Q: A tyrosine sits between two alanines on a strand of the target, a Halobacterial output domain-containing protein from unclassified Caldilineaceae. How does a 90-residue minibinder meet it?

The target sequence is MPVADGNRQAAARQVLAERLSVVPDSLEFVSEQAVQWSDTSLGCPEPDKAYATVIVPGYRITFQHDGSQYEVHTADETGEDATYPPVSCEGG

The starting binder is RKERIGGFDISEILRVALQPLNRLLSRKDDEDPIRTLDVTIRRANGDNPVRVRIRYDRNDETVTIEMDDGDSSFTVTLSLKDFRRILRRL

Co-folded model of the target and the binder:
């Protein structure tokens, strides 16, 4: 089984922990899936925001917390200087 | 206030369009001195997209940005120095 990028999962975990107001260690990793996002919203568009229609390679990372699953959407780069930082939304 | 095209403020278009190009334009320029890139900008509801064409010209040391919504167009030309300054602030 290939080793996943630990920095990506850690960045995603932090974003979701902030959204849910929980400690990061309380989130259980479920899966990571490679995705080609159709625009720069990374599959989490906000109605009033503008996005560029370019393909962004990235990942859908699923965590479990308190009996529910949550997704974080990322690009390939997820560090402090990432062009498209990880995002989490409903129904991603 | 302000300059608008396609239902967007010009500053909003620049912020969104320039992010996808930042990484490509910071690549070494020992290859093609002139690059042209196209992106389309739209809101999540998809109405009235704006086509943005960017011409990076190392010979003239300029970046030309054309924005077109099908009815109107707007063009701005920046020095590379000013363009890089804007990119750092995105």
């Amino acid at each position: 089984m290939p080793v996943a990028d630990g920095n990506r999962q850690a960045a995603a975990r932090q974003v979701l922990a902030e959204r849910l107001s929980v400690v990061p260690d309380s989130l259980e990793f479920v899966s990571e899936q490679a995705v080609q996002w159709s625009d720069t919203s990374l599959g989490c568009p906000e109605p009033d925001k503008a996005y560029a229609t370019v393909i962004v390679p990235g990942y859908r990372i699923t965590f479990q917390h308190d009996g529910s699953q949550y997704e974080v959407h990322t690009a390939d780069e997820t560090g402090e200087d990432a062009t498209y930082p990880p995002v989490s939304c409903e129904g991603g | 206030r302000k300059e608008r095209i396609g239902g967007f403020d010009i500053s909003e278009i620049l912020r969104v369009a320039l992010q996808p190009l930042n990484r490509l334009l910071s690549r070494k320029d020992d290859e093609d001195p002139i690059r042209t890139l196209d992106v389309t900008i739209r809101r999540a509801n998809g109405d009235n997209p704006v086509r943005v064409r960017i011409r990076y010209d190392r010979n003239d040391e300029t970046v030309t940005i054309e924005m077109d919504d099908g009815d109107s167009s707007f063009t701005v030309t920046l020095s590379l120095k000013d363009f890089r300054r804007i990119l750092r602030r995105l």

A: The binder's first strand pairs with the backbone of target Tyr51 and Thr53, while Val16, on its first helix, covers target Ala50, Tyr51 and Ala52. All structures and binding outcomes here are computed, not measured.

Q: What does E12L do in that helix?

A: It is predicted to diminish binding. Glu12 rests against target Ala50; with leucine, no reliable complex emerges, so the cause is unclear.

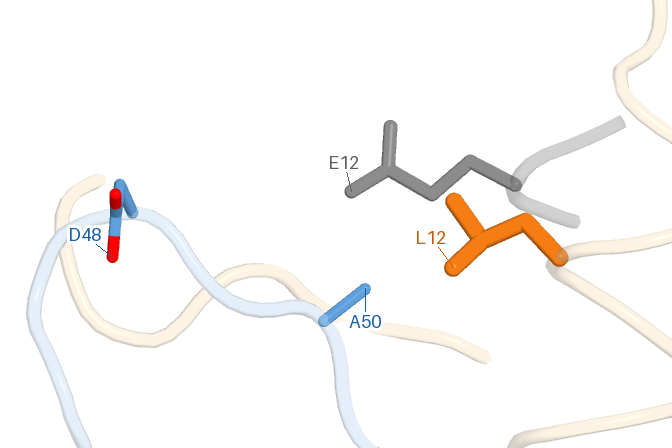
E12L near target Asp48 and Ala50, with the old side chain gray, the new one orange and target residues blue. Here and below, any dashes link polar atoms that lie close in one sampled model; the text goes by what most predictions agree on, which may be fewer bonds.

Q: And E12S+I41M?

A: The pair is a predicted loss. Ile41, on the binder's strand, contacts target Tyr51 and Ala52. The variant's placement is uncertain, and neither substitution can be singled out.

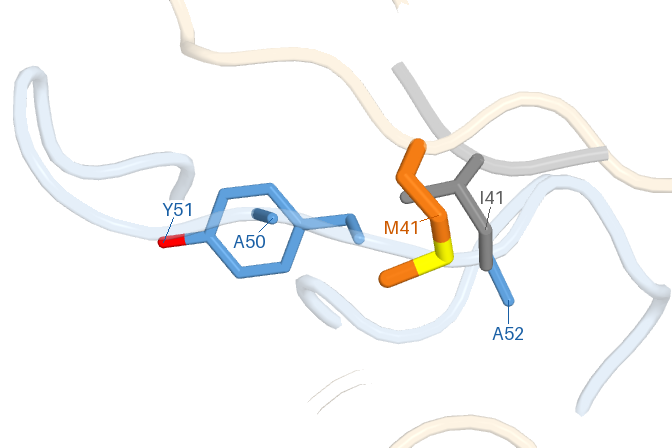
I41M beside target Ala50, Tyr51 and Ala52.

Q: What about R23H, further along the helix?

A: It is predicted to be tolerated. Arg23 only grazes target Glu77 and histidine makes no lasting contact, so there is probably little to lose.

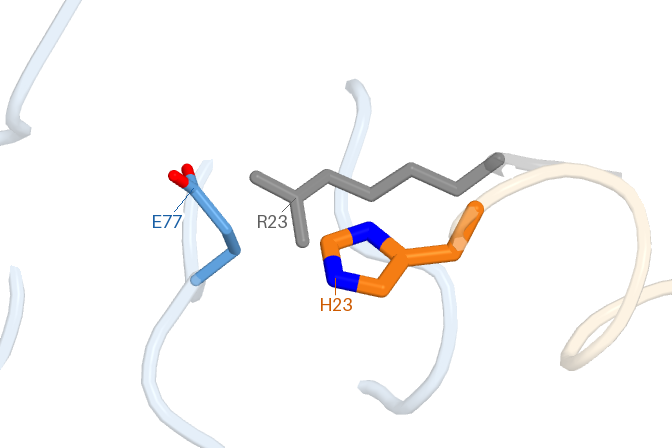
R23H near target Glu77.

Q: How does R43D fare on the strand?

A: It is predicted to boost binding greatly. Arg43 hydrogen-bonds to the backbone of target Asp48, whereas aspartate just brushes target Lys49. Binder Phe8 gains contact with that lysine, Ile41 with target Ala50, and Arg42 bonds to target Thr53, though Glu12 loosens from Ala50. A negative charge may suit the lysine and help the strand settle. This becomes the parent sequence.

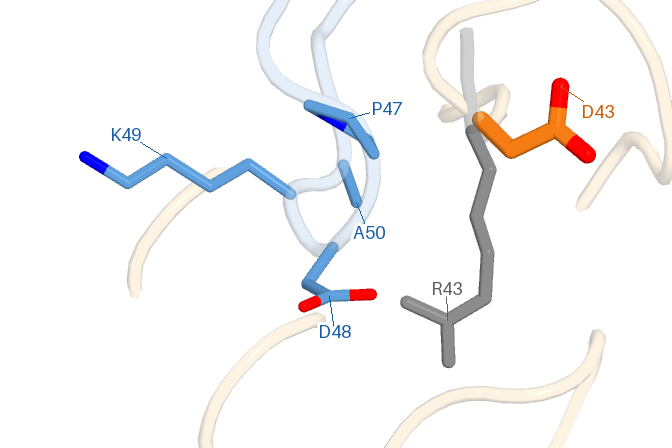
R43D beside target Pro47, Asp48, Lys49 and Ala50.

Q: What follows from A44P, in the adjoining loop?

A: A large predicted loss. Ala44 lightly touches the target's Pro45 to Lys49 loop and Tyr51; the proline variant has no dependable placement. Proline restricts the backbone and lacks an amide hydrogen, which may disturb the strand's end.

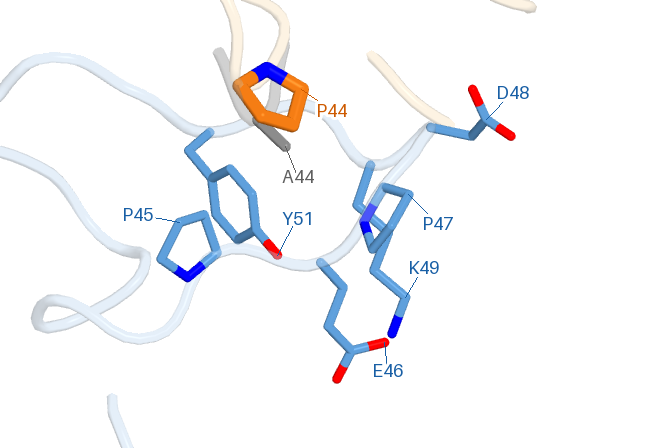
A44P beside target Pro45 through Lys49 and Tyr51.

Q: And its neighbor, N45S?

A: That is predicted to be severely damaging. Neither side chain holds a steady contact with the target, yet binder Arg42 loses its bond to target Thr53. An effect on loop shape is possible, but direct contacts offer no explanation.

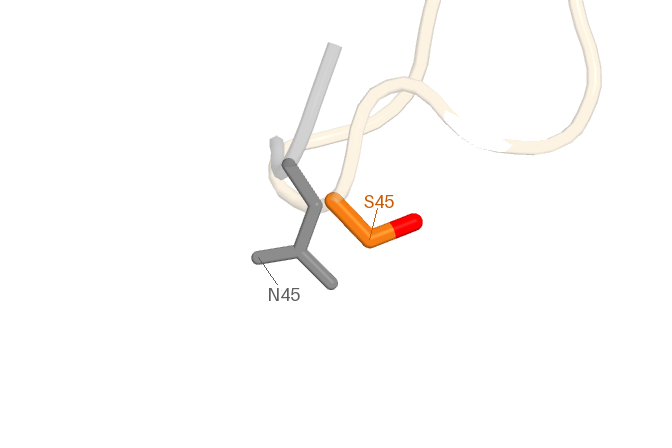
N45S, with no target residue close enough to draw.

Q: What does E12K bring?

A: It is predicted to diminish binding sharply. Glu12 skims target Ala50 in this parent, while lysine bonds to the backbone of target Asp48. Its charge may sit poorly near target Lys49 despite that bond.

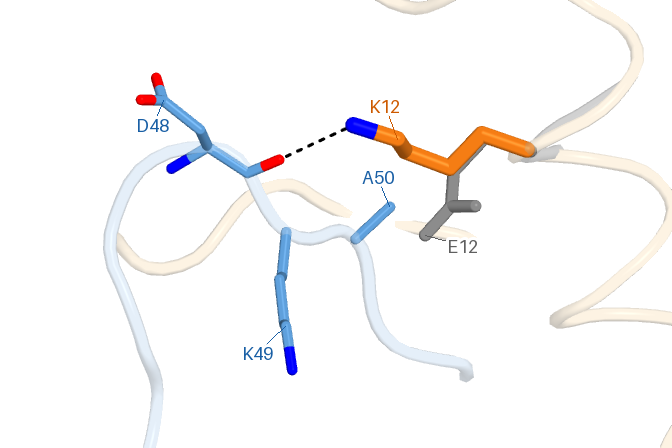
E12K near target Asp48, Lys49 and Ala50.

Q: How about P20V, within the helix?

A: It is predicted to be advantageous. Pro20 grazes target Tyr84, and valine also brushes target Ala52. Binder Arg23 now lies against that tyrosine, and Glu12 bonds to the backbone of target Ala50. Removing proline may let the helix seat better. The parent sequence takes on Val20.

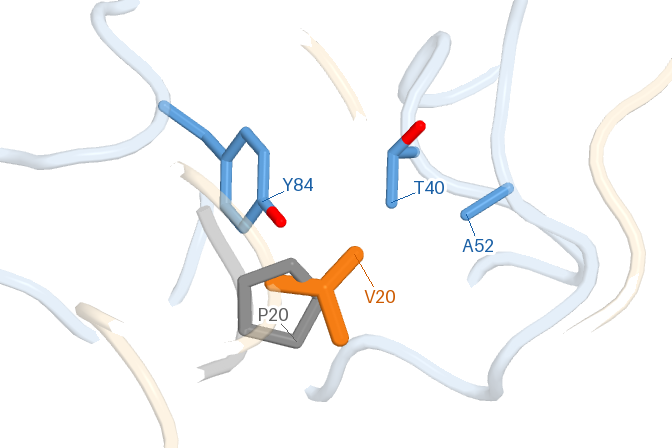
P20V near target Thr40, Ala52 and Tyr84.

Q: What happens with F8I, in the loop before the helix?

A: A large loss is predicted. Phe8 covers target Lys49 and Ala50, while isoleucine reaches only the alanine. Binder Ala44 gains a backbone bond to Lys49, but Ile41 leaves Ala50 and Arg42 releases target Thr53. The broad ring probably fits the lysine's hydrocarbon stem better.

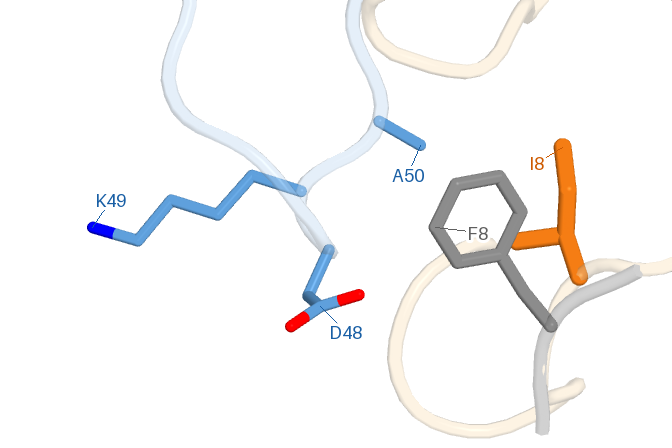
F8I beside target Asp48, Lys49 and Ala50.

Q: And I41M alone?

A: It is predicted to be damaging. Methionine keeps target Ala52 but trades Ala50 for Tyr51. Binder Val16 loses that tyrosine, and Arg23 shifts from target Tyr84 to Val54 and Ile55. Branched isoleucine, well suited to strands, may hold the arrangement more firmly.

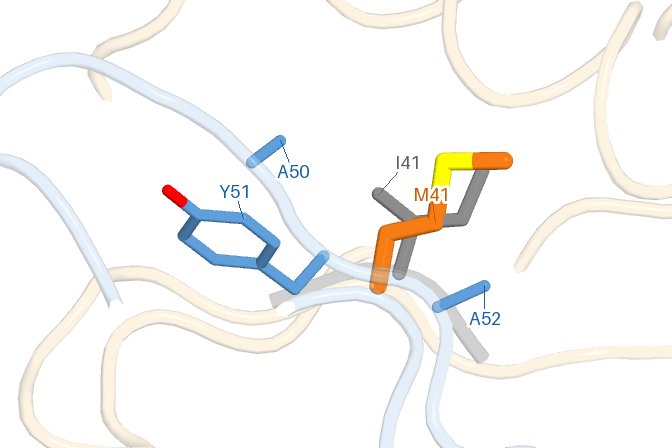
I41M against target Ala50, Tyr51 and Ala52.

Q: What comes of E12W?

A: Tryptophan is predicted to diminish binding. Glu12 both touches target Ala50 and bonds to its backbone, and the bulky ring finds no stable contact to replace either.

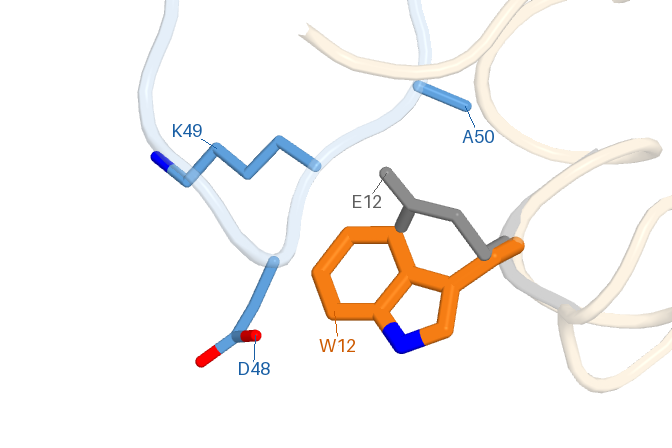
E12W near target Asp48, Lys49 and Ala50.

Q: And E12R+R42L?

A: Together they give a large predicted loss, with no trustworthy complex. They remove Glu12's bond to target Ala50 and the side chain with which Arg42 bonds to target Thr53. Either could matter.

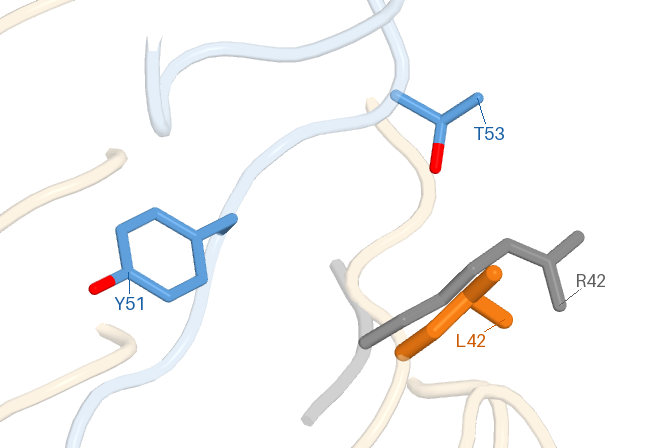
R42L near target Tyr51 and Thr53, laid onto the parent's pose.

Q: What about V16I+T40S, on helix and strand?

A: This variant is predicted to be damaging. Ile16 keeps target Ala50 and Ala52 but loses Tyr51. Ser40 retains the pairing with target Thr53 and adds a bond, yet binder Glu12 and Arg42 lose their bonds to Ala50 and Thr53. The two substitutions' effects cannot be separated.

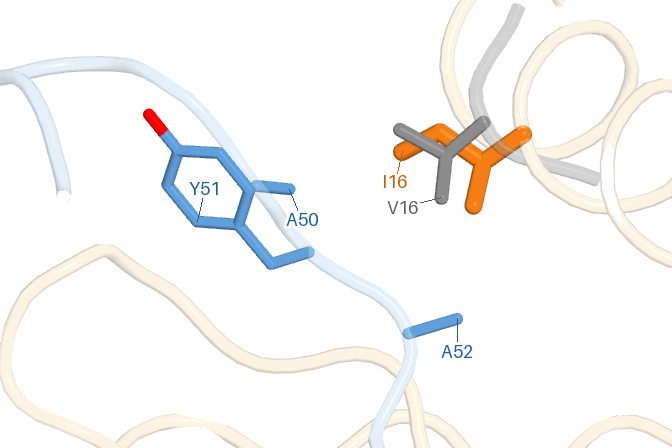
V16I beside target Ala50, Tyr51 and Ala52.

Q: How does E12Y compare?

A: It is predicted to be tolerated, leaving the parent sequence unchanged. Tyrosine keeps the bond to target Ala50's backbone and also lies against Lys49. Binder Thr40 and Ala44 gain bonds, but Val16 loses target Ala50, Tyr51 and Ala52, which may cancel the benefit.

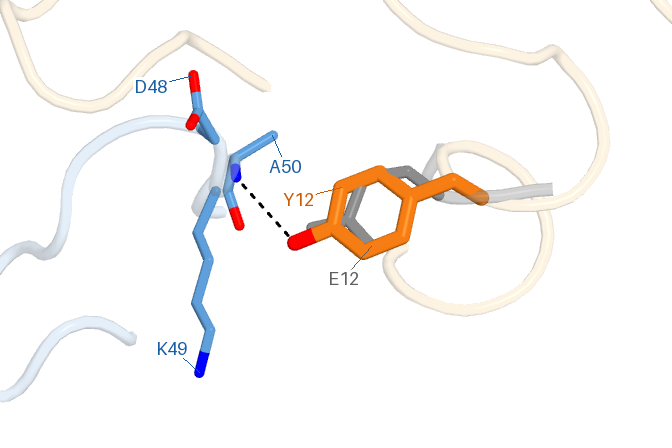
E12Y beside target Asp48, Lys49 and Ala50.

Q: And E12F?

A: Phenylalanine is predicted to diminish binding greatly, and the binder's placement becomes uncertain. It lacks tyrosine's hydroxyl, suggesting that a polar group able to reach target Ala50's backbone matters here.

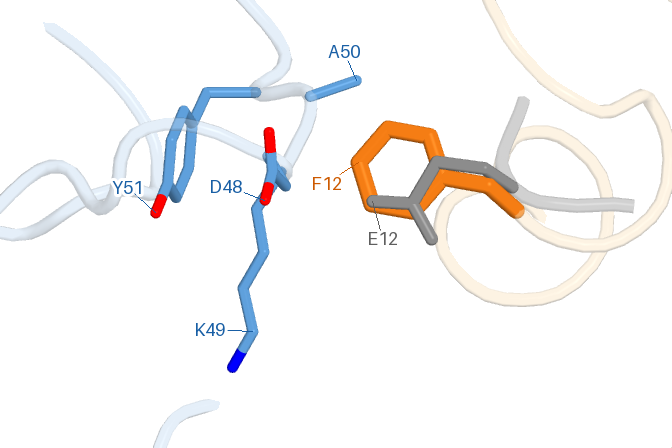
E12F near target Asp48 through Tyr51, laid onto the parent's pose.

Q: What does A44L do?

A: It brings a predicted loss. Ala44 sits against target Pro47 in this parent, whereas leucine meets Pro45. This loop may have little room for more than alanine.

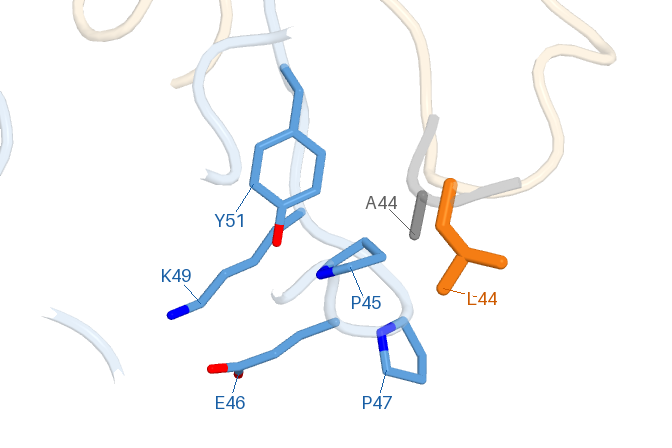
A44L near target Pro45, Glu46, Pro47, Lys49 and Tyr51.

Q: What about R23F+V39F, on helix and strand?

A: The pair is predicted to boost binding and is carried forward. Phe23 gives up a salt bridge with target Glu77 but still touches it, keeps Thr83 and Tyr84, and adds Val56 and Pro57. Phe39 keeps target Val54 and adds Ala52. Binder Val20 gains target Val54 and a bond to Tyr84, and Arg27 bonds to target Asp76, while Glu12's bond disappears. Broader nonpolar coverage is the likely reason, though neither ring can claim it alone.

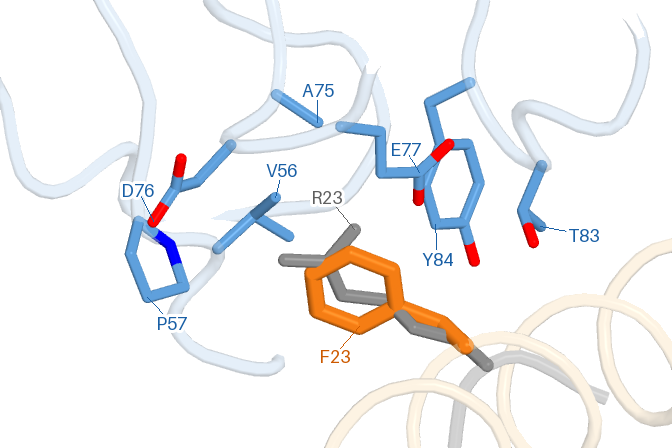
R23F among target Val56, Pro57, Ala75, Asp76, Glu77, Thr83 and Tyr84.

Q: Which design ranks best overall?

A: The one carrying P20V+R23F+V39F+R43D, a large predicted gain over the start, with a confidently modeled interface.

Its sequence is RKERIGGFDISEILRVALQVLNFLLSRKDDEDPIRTLDFTIRDANGDNPVRVRIRYDRNDETVTIEMDDGDSSFTVTLSLKDFRRILRRL

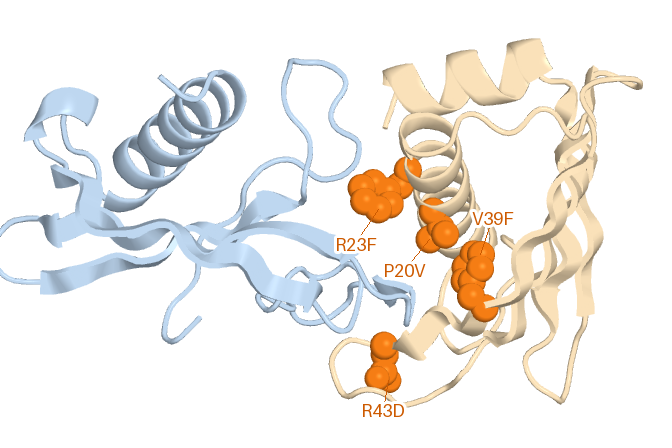
The final complex, with the target pale blue, the binder pale orange and side chains that differ from the start as orange spheres.

Q: What does this target want from a binder?

A: The predictions favor a strand whose positions 40 and 42 pair with target Thr53 and Tyr51, with Arg42 also bonding to the threonine. Binder Phe8, Val16 and Ile41 supply nonpolar cover along target Lys49 to Ala52. Valine at 20 and phenylalanines at 23 and 39, tested as a pair, extend it over target Val54, Val56, Pro57 and Tyr84. Near target Lys49, binder position 43 favors aspartate over arginine, followed by small Ala44 and by Asn45, while position 12 accepts glutamate or tyrosine.

They disfavor lysine or nonpolar side chains at binder position 12, proline at 20, proline or leucine at 44, isoleucine at 8, methionine at 41 and serine at 45.